Reviewing edits to a minibinder for a YugN-like protein

The target was a YugN-like family protein from Bacillales.

Target sequence: MVIKDTGIGTKEVFFADLEHYMSELGFDRGAWDYKHATYDYKIQDKGNVFYLRIEANVTQGKLEDTHAVLKLEDPYMGKHLFPHGLDYDYPMPDSVVKTAKLKLQMLGEKLSSH

Starting binder sequence: PSPEILEEIFEIIKDFVEYYRKKGYKFHKGMLPSENPDFFHNLHRYLRELYPGLSDLEILSIIAEYLDRNFQ

Structure prediction before any mutation:
């Protein structure tokens, strides 16, 4: 499920700032390379695990340079299919969507404040 | 990691590779996380949980070594 109404997919940010914002909000950086990083936020609901995922692409410099510039993509989420992957077509519970949107609003505020 | 731990990790990577190949994903030597974020991110998370003593870079290096040995 892609979440397009957040404004996040238009944002550019320094790597050091993004790392700080993501850490404060409880996101974890997963696999990465010199030009790309993925961030996950874990949401648990009634014994199921969901991930809110945000991909970031380097537009200037390289990771992990503090002043590397990353452009964010639109957030998306899926149900964790243990152990291998996510189901992006699973009907997301309303509580999970609400939690994700609140977290994205908090991130959007940090990204807009400099 | 010990040769025994490395062999365990390679079997896990093999299982993930087979899963993603059945879903239509392709693999090649030198593949970066940015080329297949789902495979790399989900596998990295799983290995981090099973082997908390390994750093993120060590895990990514082991995955890269497996792909380099098994694909063109």
């Amino acid at each position: 499920m892609v979440i397009k109404d957040t404004g996040i997919g238009t944002k550019e940010v320094f790597f050091a700032d993004l790392e700080h914002y993501m850490s404060e909000l409880g996101f974890d950086r997963g696999a990465w390379d010199y030009k790309h990083a993925t961030y996950d936020y874990k949401i648990q609901d009634k014994g199921n695990v969901f991930y809110l995922r945000i991909e970031a692409n380097v537009t200037q410099g390289k990771l992990e340079d503090t002043h590397a510039v990353l452009k964010l993509e639109d957030p998306y989420m899926g149900k964790h299919l243990f152990p291998h992957g996510l189901d992006y077509d699973y009907p997301m519970p309303d509580s999970v969507v609400k939690t994700a949107k609140l977290k994205l609003q908090m991130l959007g505020e940090k990204l807009s404040s400099h | 990691p010990s040769p025994e731990i490395l062999e365990e990790i390679f079997e896990i990577i093999k299982d993930f590779v087979e899963y993603y190949r059945k879903k239509g994903y392709k693999f090649h030597k030198g593949m970066l996380p940015s080329e297949n974020p789902d495979f790399f991110h989900n596998l990295h998370r799983y290995l981090r949980e099973l082997y908390p003593g390994l750093s993120d870079l060590e895990i990514l290096s082991i995955i890269a070594e497996y792909l380099d040995r098994n694909f063109q």

Every structure and outcome here was computed, not measured in an assay.

Step 1 made the binder edits F16→M, L32→I and R45→F. F16, in helix 1, had rested against target P83 and H84, and loop residue L32 against target Y34. R45, in helix 2, had formed a salt bridge with target D40 and lain against target Y51. The predicted effect on binding was strongly unfavorable, and the starting design remained the incumbent. The variant could not be placed reliably on the target, and no single edit could be blamed.

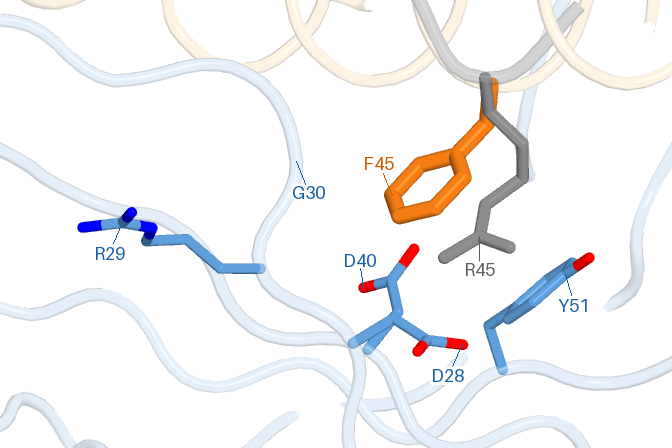
R45→F near target D28, D40 and Y51, with the old side chain gray, the new one orange and target residues blue. In every panel, a dashed line is a polar contact in that particular model; only those that persist from model to model count as bonds in the text.

Step 2 combined S34→Q, D38→E and R45→K. Loop residue S34 had hydrogen-bonded to target D33 and touched target K35 and H36. In helix 2, D38 had paired with target R53 and hydrogen-bonded to target Y88, while R45 had paired with target D40. Predicted affinity sank far below the incumbent's, and the edits were dropped. No dependable complex emerged to explain the loss.

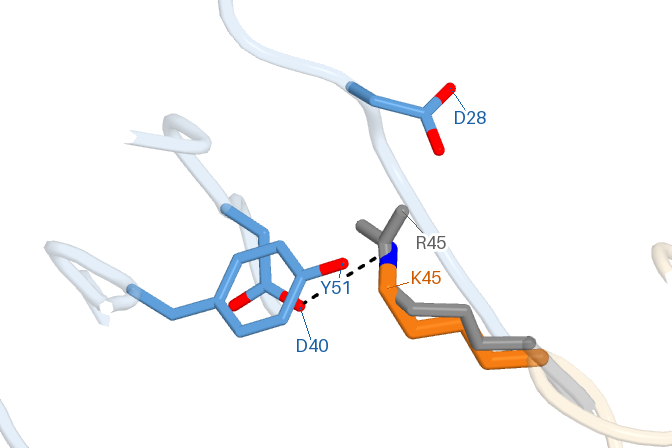
R45→K with target D28, D40 and Y51.

Step 3 paired D38→E with L57→R. D38 had engaged target R53 and Y88, and L57, in helix 3, had leaned on target W32. The binder was predicted to hold on more tightly and became the incumbent. R57 kept the contact with target W32 and added a salt bridge to target E64, while E38 lost its salt bridge and only grazed target Y88. Arginine's long stem and charged tip plausibly suited an aromatic ring beside an acid, though neither edit was tested alone.

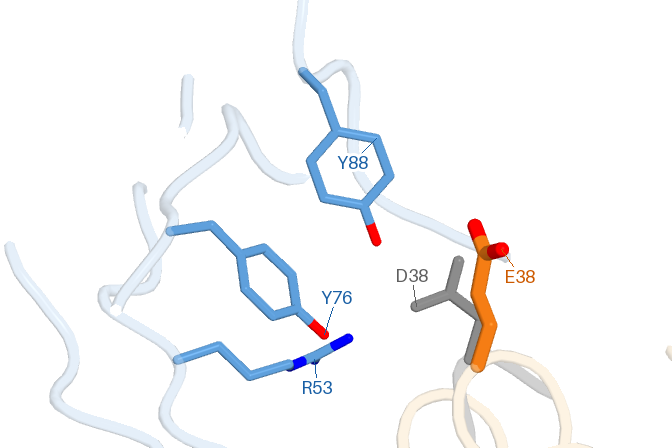
D38→E with target R53, Y76 and Y88.

Step 4 made H44→F in helix 2, where the histidine had lain over target G30 and A31. Computed binding increased, and the edit was kept. F44 covered the same residues, so the gain probably came from a larger, less polar ring fitting a stretch of strand that small side chains left open.

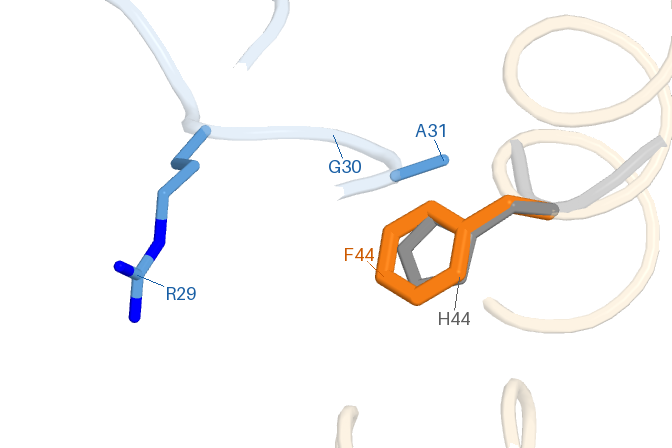
H44→F with target R29, G30 and A31.

Step 5 introduced F16→E, L32→K and S34→V. F16 had touched target P83 and H84, L32 had touched target Y34, and S34 had hydrogen-bonded to target D33. The modelled interaction was much weaker, with no reliable bound arrangement, and the incumbent stood. Trading a packing ring for a charge, or losing the serine hydroxyl, could each have contributed.

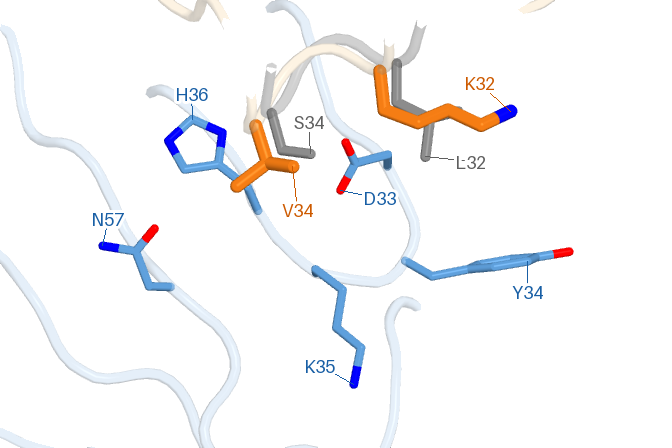
S34→V and L32→K with target D33, Y34, K35 and H36.

Step 6 changed the loop with M31→Q, L32→R and P33→V. M31 had made no lasting contact, L32 had met target Y34, and P33 had lain along target A31, W32 and D33. The variant won on predicted affinity and became the incumbent. Q31 stayed uninvolved, R32 still met target Y34, and V33 kept the proline's contacts while adding a backbone hydrogen bond to target D33. Binder E38 also gained a hydrogen bond to target Y88. Valine has the backbone NH that proline lacks, a plausible source of the gain, although the edits were not separated.

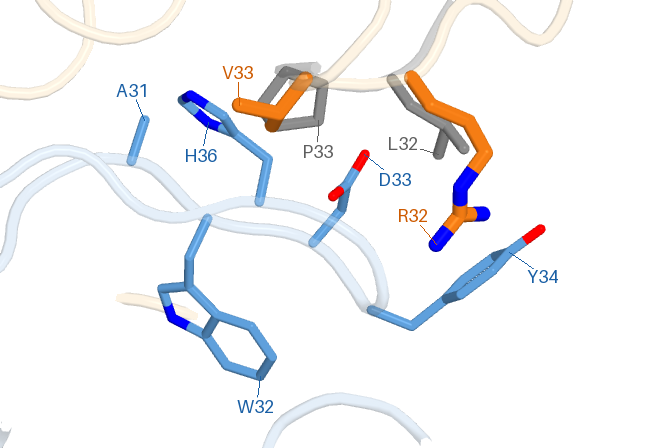
P33→V and L32→R with target A31, W32, D33 and Y34.

Step 7 tried R32→K, P37→D and R45→G. R32 had touched target Y34, and P37, in helix 2, target H36. R45 had bonded to target D40 and Y51 while sitting near the like charge of target R53. The computed effect was strongly unfavorable for binding, and the edits were discarded. No trustworthy placement was found. Glycine may have left a gap or loosened the helix, but its share of the loss was unknown.

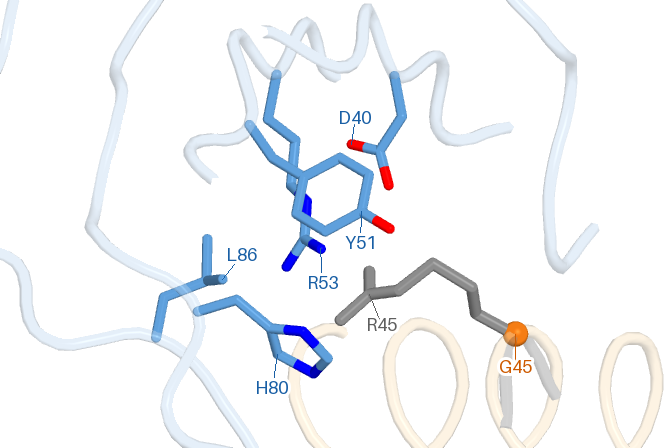
R45→G, laid onto the incumbent's pose, with target D40, Y51 and R53.

Step 8 joined H41→K to R45→W. H41, in helix 2, had nestled among target G30, T38, D40 and R53, hydrogen-bonding to that aspartate and to the backbone of target A31. R45 had held target D40 and Y51. Expected affinity fell far below that of the incumbent, which stayed. The variant had no credible docked position. Lysine probably could not reproduce the histidine's bonds, and tryptophan may have been too bulky.

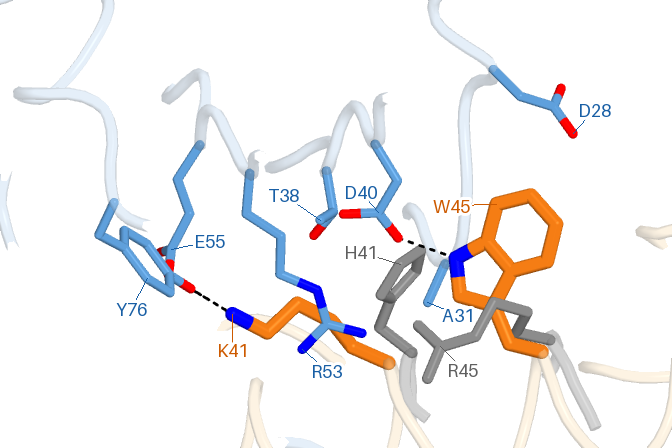
H41→K and R45→W with target A31, T38, D40 and R53.

Step 9 made R45→Y alone, replacing the arginine that had bonded to target D40 and Y51. The binder was predicted to hold on far more loosely, and the edit was rejected. Y45 lay against target G30, D40 and Y51 and hydrogen-bonded to target D28, which also gained a salt bridge from binder R48. These added contacts did not explain the loss. A rigid ring may simply have fitted this site poorly.

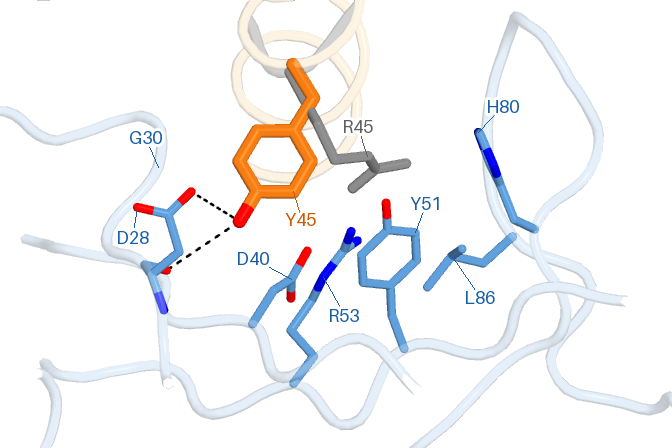
R45→Y with target D28, G30, D40 and Y51.

Step 10 combined R32→E with R45→K. R32 had rested on target Y34, and R45 had engaged target D40 and Y51. Predicted binding decreased, leaving the incumbent in place. E32 formed a salt bridge with target K35 but sat near the negative charge of target D33. K45 kept the bridge to target D40 but lost the hydrogen bond to target Y51. Either the repulsion or a poorer fit of lysine could have been responsible.

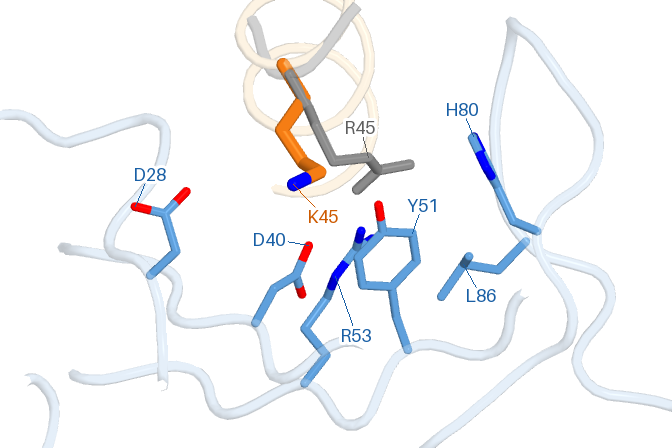
R45→K with target D40, Y51 and R53.

Step 11 made Y19→D, F44→Q and R45→F. Y19, in helix 1, had touched target H84, F44 had covered target G30 and A31, and R45 had held target D40 and Y51. The computed interaction was much weaker, and nothing was carried forward. Without a reliable complex the cause stayed open, though the variant had given up two packing rings and again placed one at position 45.

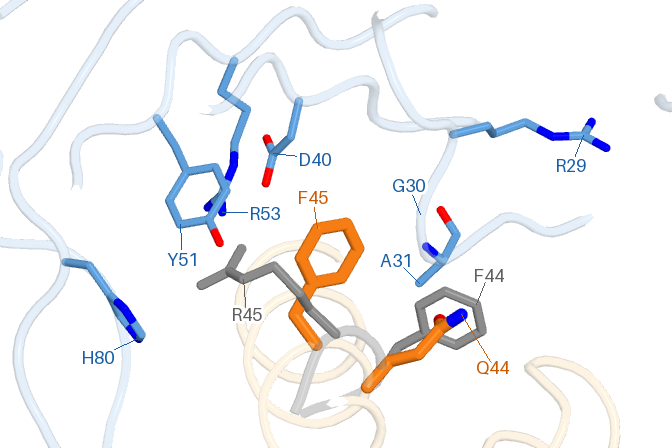
R45→F and F44→Q with target G30, A31, D40 and Y51.

Step 12 made R45→L alone. The arginine had bridged to target D40 and hydrogen-bonded to target Y51, close to target R53. The variant won on predicted affinity and became the incumbent. L45 kept only the packing against target Y51, and binder R32 lost its contact with target Y34. The salt bridge was evidently dispensable. Leucine probably offered a compact hydrophobic surface without putting a positive charge beside target R53. Since tyrosine had also removed that charge, shape seemed to matter too.

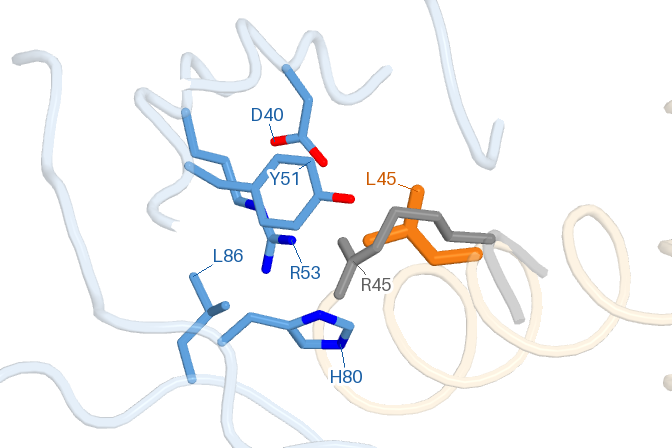
R45→L with target D40, Y51 and R53.

Step 13 tested N42→E in helix 2. The asparagine had hydrogen-bonded to target R53 and touched target H84 and G85. The predicted effect was unfavorable for binding, so N42 stayed. E42 formed a salt bridge with target R53 and hydrogen bonds to target H80 and the backbone of target G85. However, binder D15 and Y20 lost their hydrogen bonds to target H84, and binder E38 lost its bond to target Y88. The longer side chain may have gained its partners at its neighbors' expense.

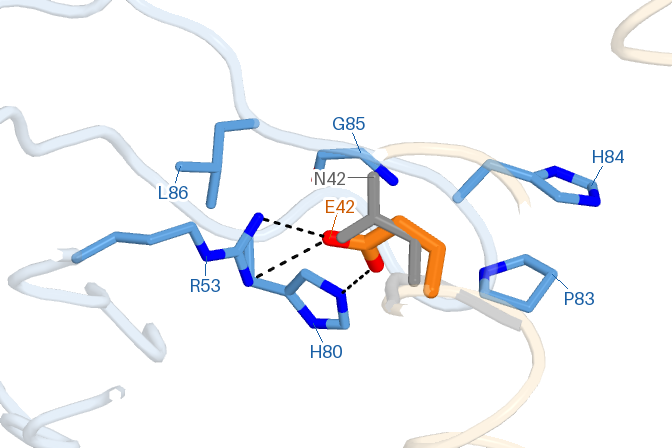
N42→E with target R53, H80, H84 and G85.

Step 14 tested N42→S, replacing the same asparagine beside target R53, H84 and G85. Modelled affinity sank far below the incumbent's, and the edit was dropped. S42 touched target H84 but no longer reached target R53, and binder D15 and Y20 again lost their bonds to target H84. With longer and shorter replacements both disturbing these bonds, asparagine's length and amide seemed to help align the binder with this part of the target.

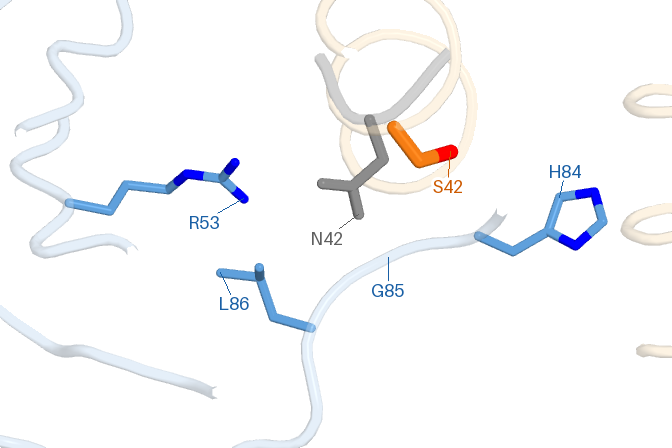
N42→S with target R53, H84, G85 and L86.

Step 15 brought together S34→T, N42→Y and R57→H. S34 had bonded to target D33, N42 to target R53, and R57 had engaged target W32 and E64. The binder was expected to hold on far more loosely, and the incumbent was retained. No convincing complex was found. Crowding at position 42 and loss of the charge at 57 were both possible causes.

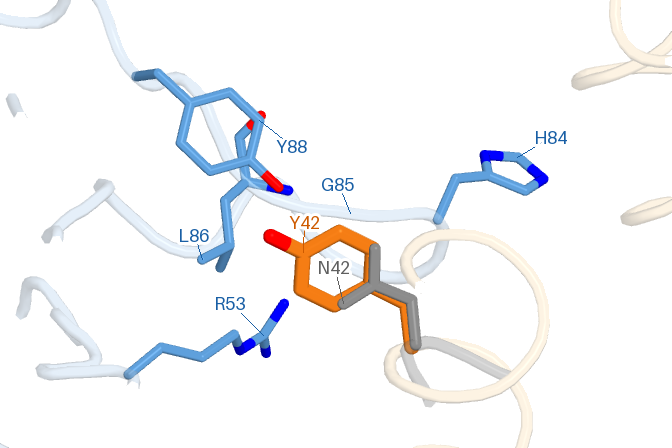
N42→Y, laid onto the incumbent's pose, with target R53, H84, G85 and Y88.

Step 16 made E38→Q, L45→K and D56→G. E38 had hydrogen-bonded to target Y88, L45 had leaned on target Y51, and D56, in helix 3, had only brushed target R29. Computed binding decreased sharply, and the edits were not kept. Q38 hydrogen-bonded to target R53, E55, Y76 and Y88, K45 bridged to target D40, and G56 grazed target W32. These richer contacts did not account for the result. The restored positive charge at 45, or a helix loosened by glycine, may have outweighed them.

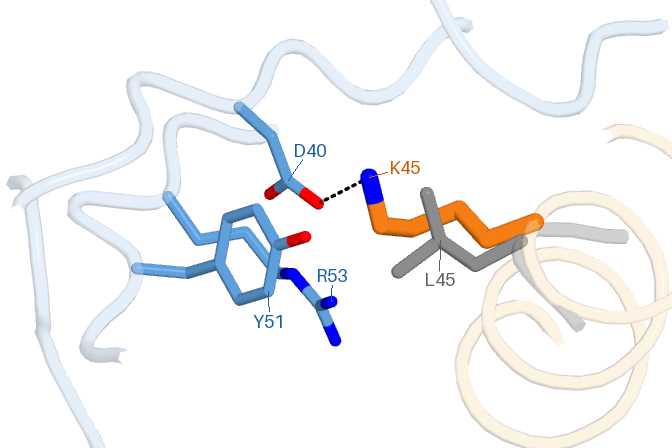
L45→K with target D40, Y51 and R53.

The best design was the incumbent from step 12, predicted to bind far better than the start and with a confidently modelled interface. It carried M31→Q, L32→R, P33→V, D38→E, H44→F, R45→L and L57→R.

Final binder sequence: PSPEILEEIFEIIKDFVEYYRKKGYKFHKGQRVSENPEFFHNLFLYLRELYPGLSDREILSIIAEYLDRNFQ

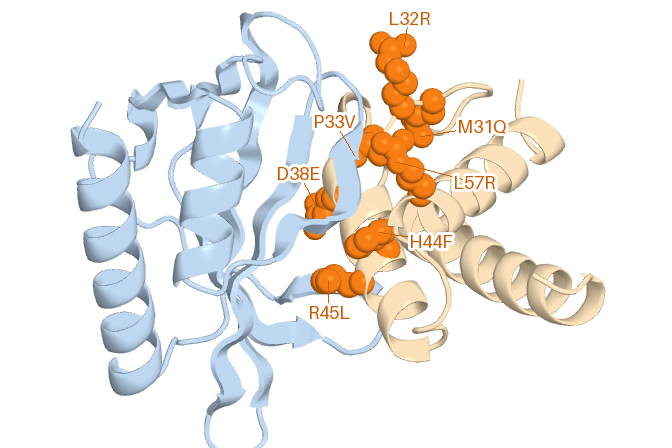
The whole final complex, with the target pale blue, the binder pale orange and side chains that differ from the start as orange spheres.

The predictions favored a binder anchored by helix 2, with histidine at 41 bonding to target A31, D40 and R53, asparagine at 42 between target R53 and H84, phenylalanine at 44 over target G30 and A31, and leucine at 45 against target Y51. Single edits supported the choices at 42, 44 and 45. Around this core, binder D15, F16, Y19, Y20 and Y46 gathered on target F82, P83 and H84 through aromatic packing and hydrogen bonds. On the weaker evidence of combined edits, the predictions also favored valine at 33 and serine at 34 for bonding to target D33, and arginine at 57 for spanning target W32 and E64.

They disfavored glutamate or serine at binder position 42 and tyrosine at 45. Other rings, lysine and glycine at 45 appeared only in losing combinations, as did acids at 16 or 19. Extra polar contacts were a poor guide on their own: the predictions favored well-fitted hydrophobic side chains at 44 and 45, with the hydrogen bonds around target H84 left intact.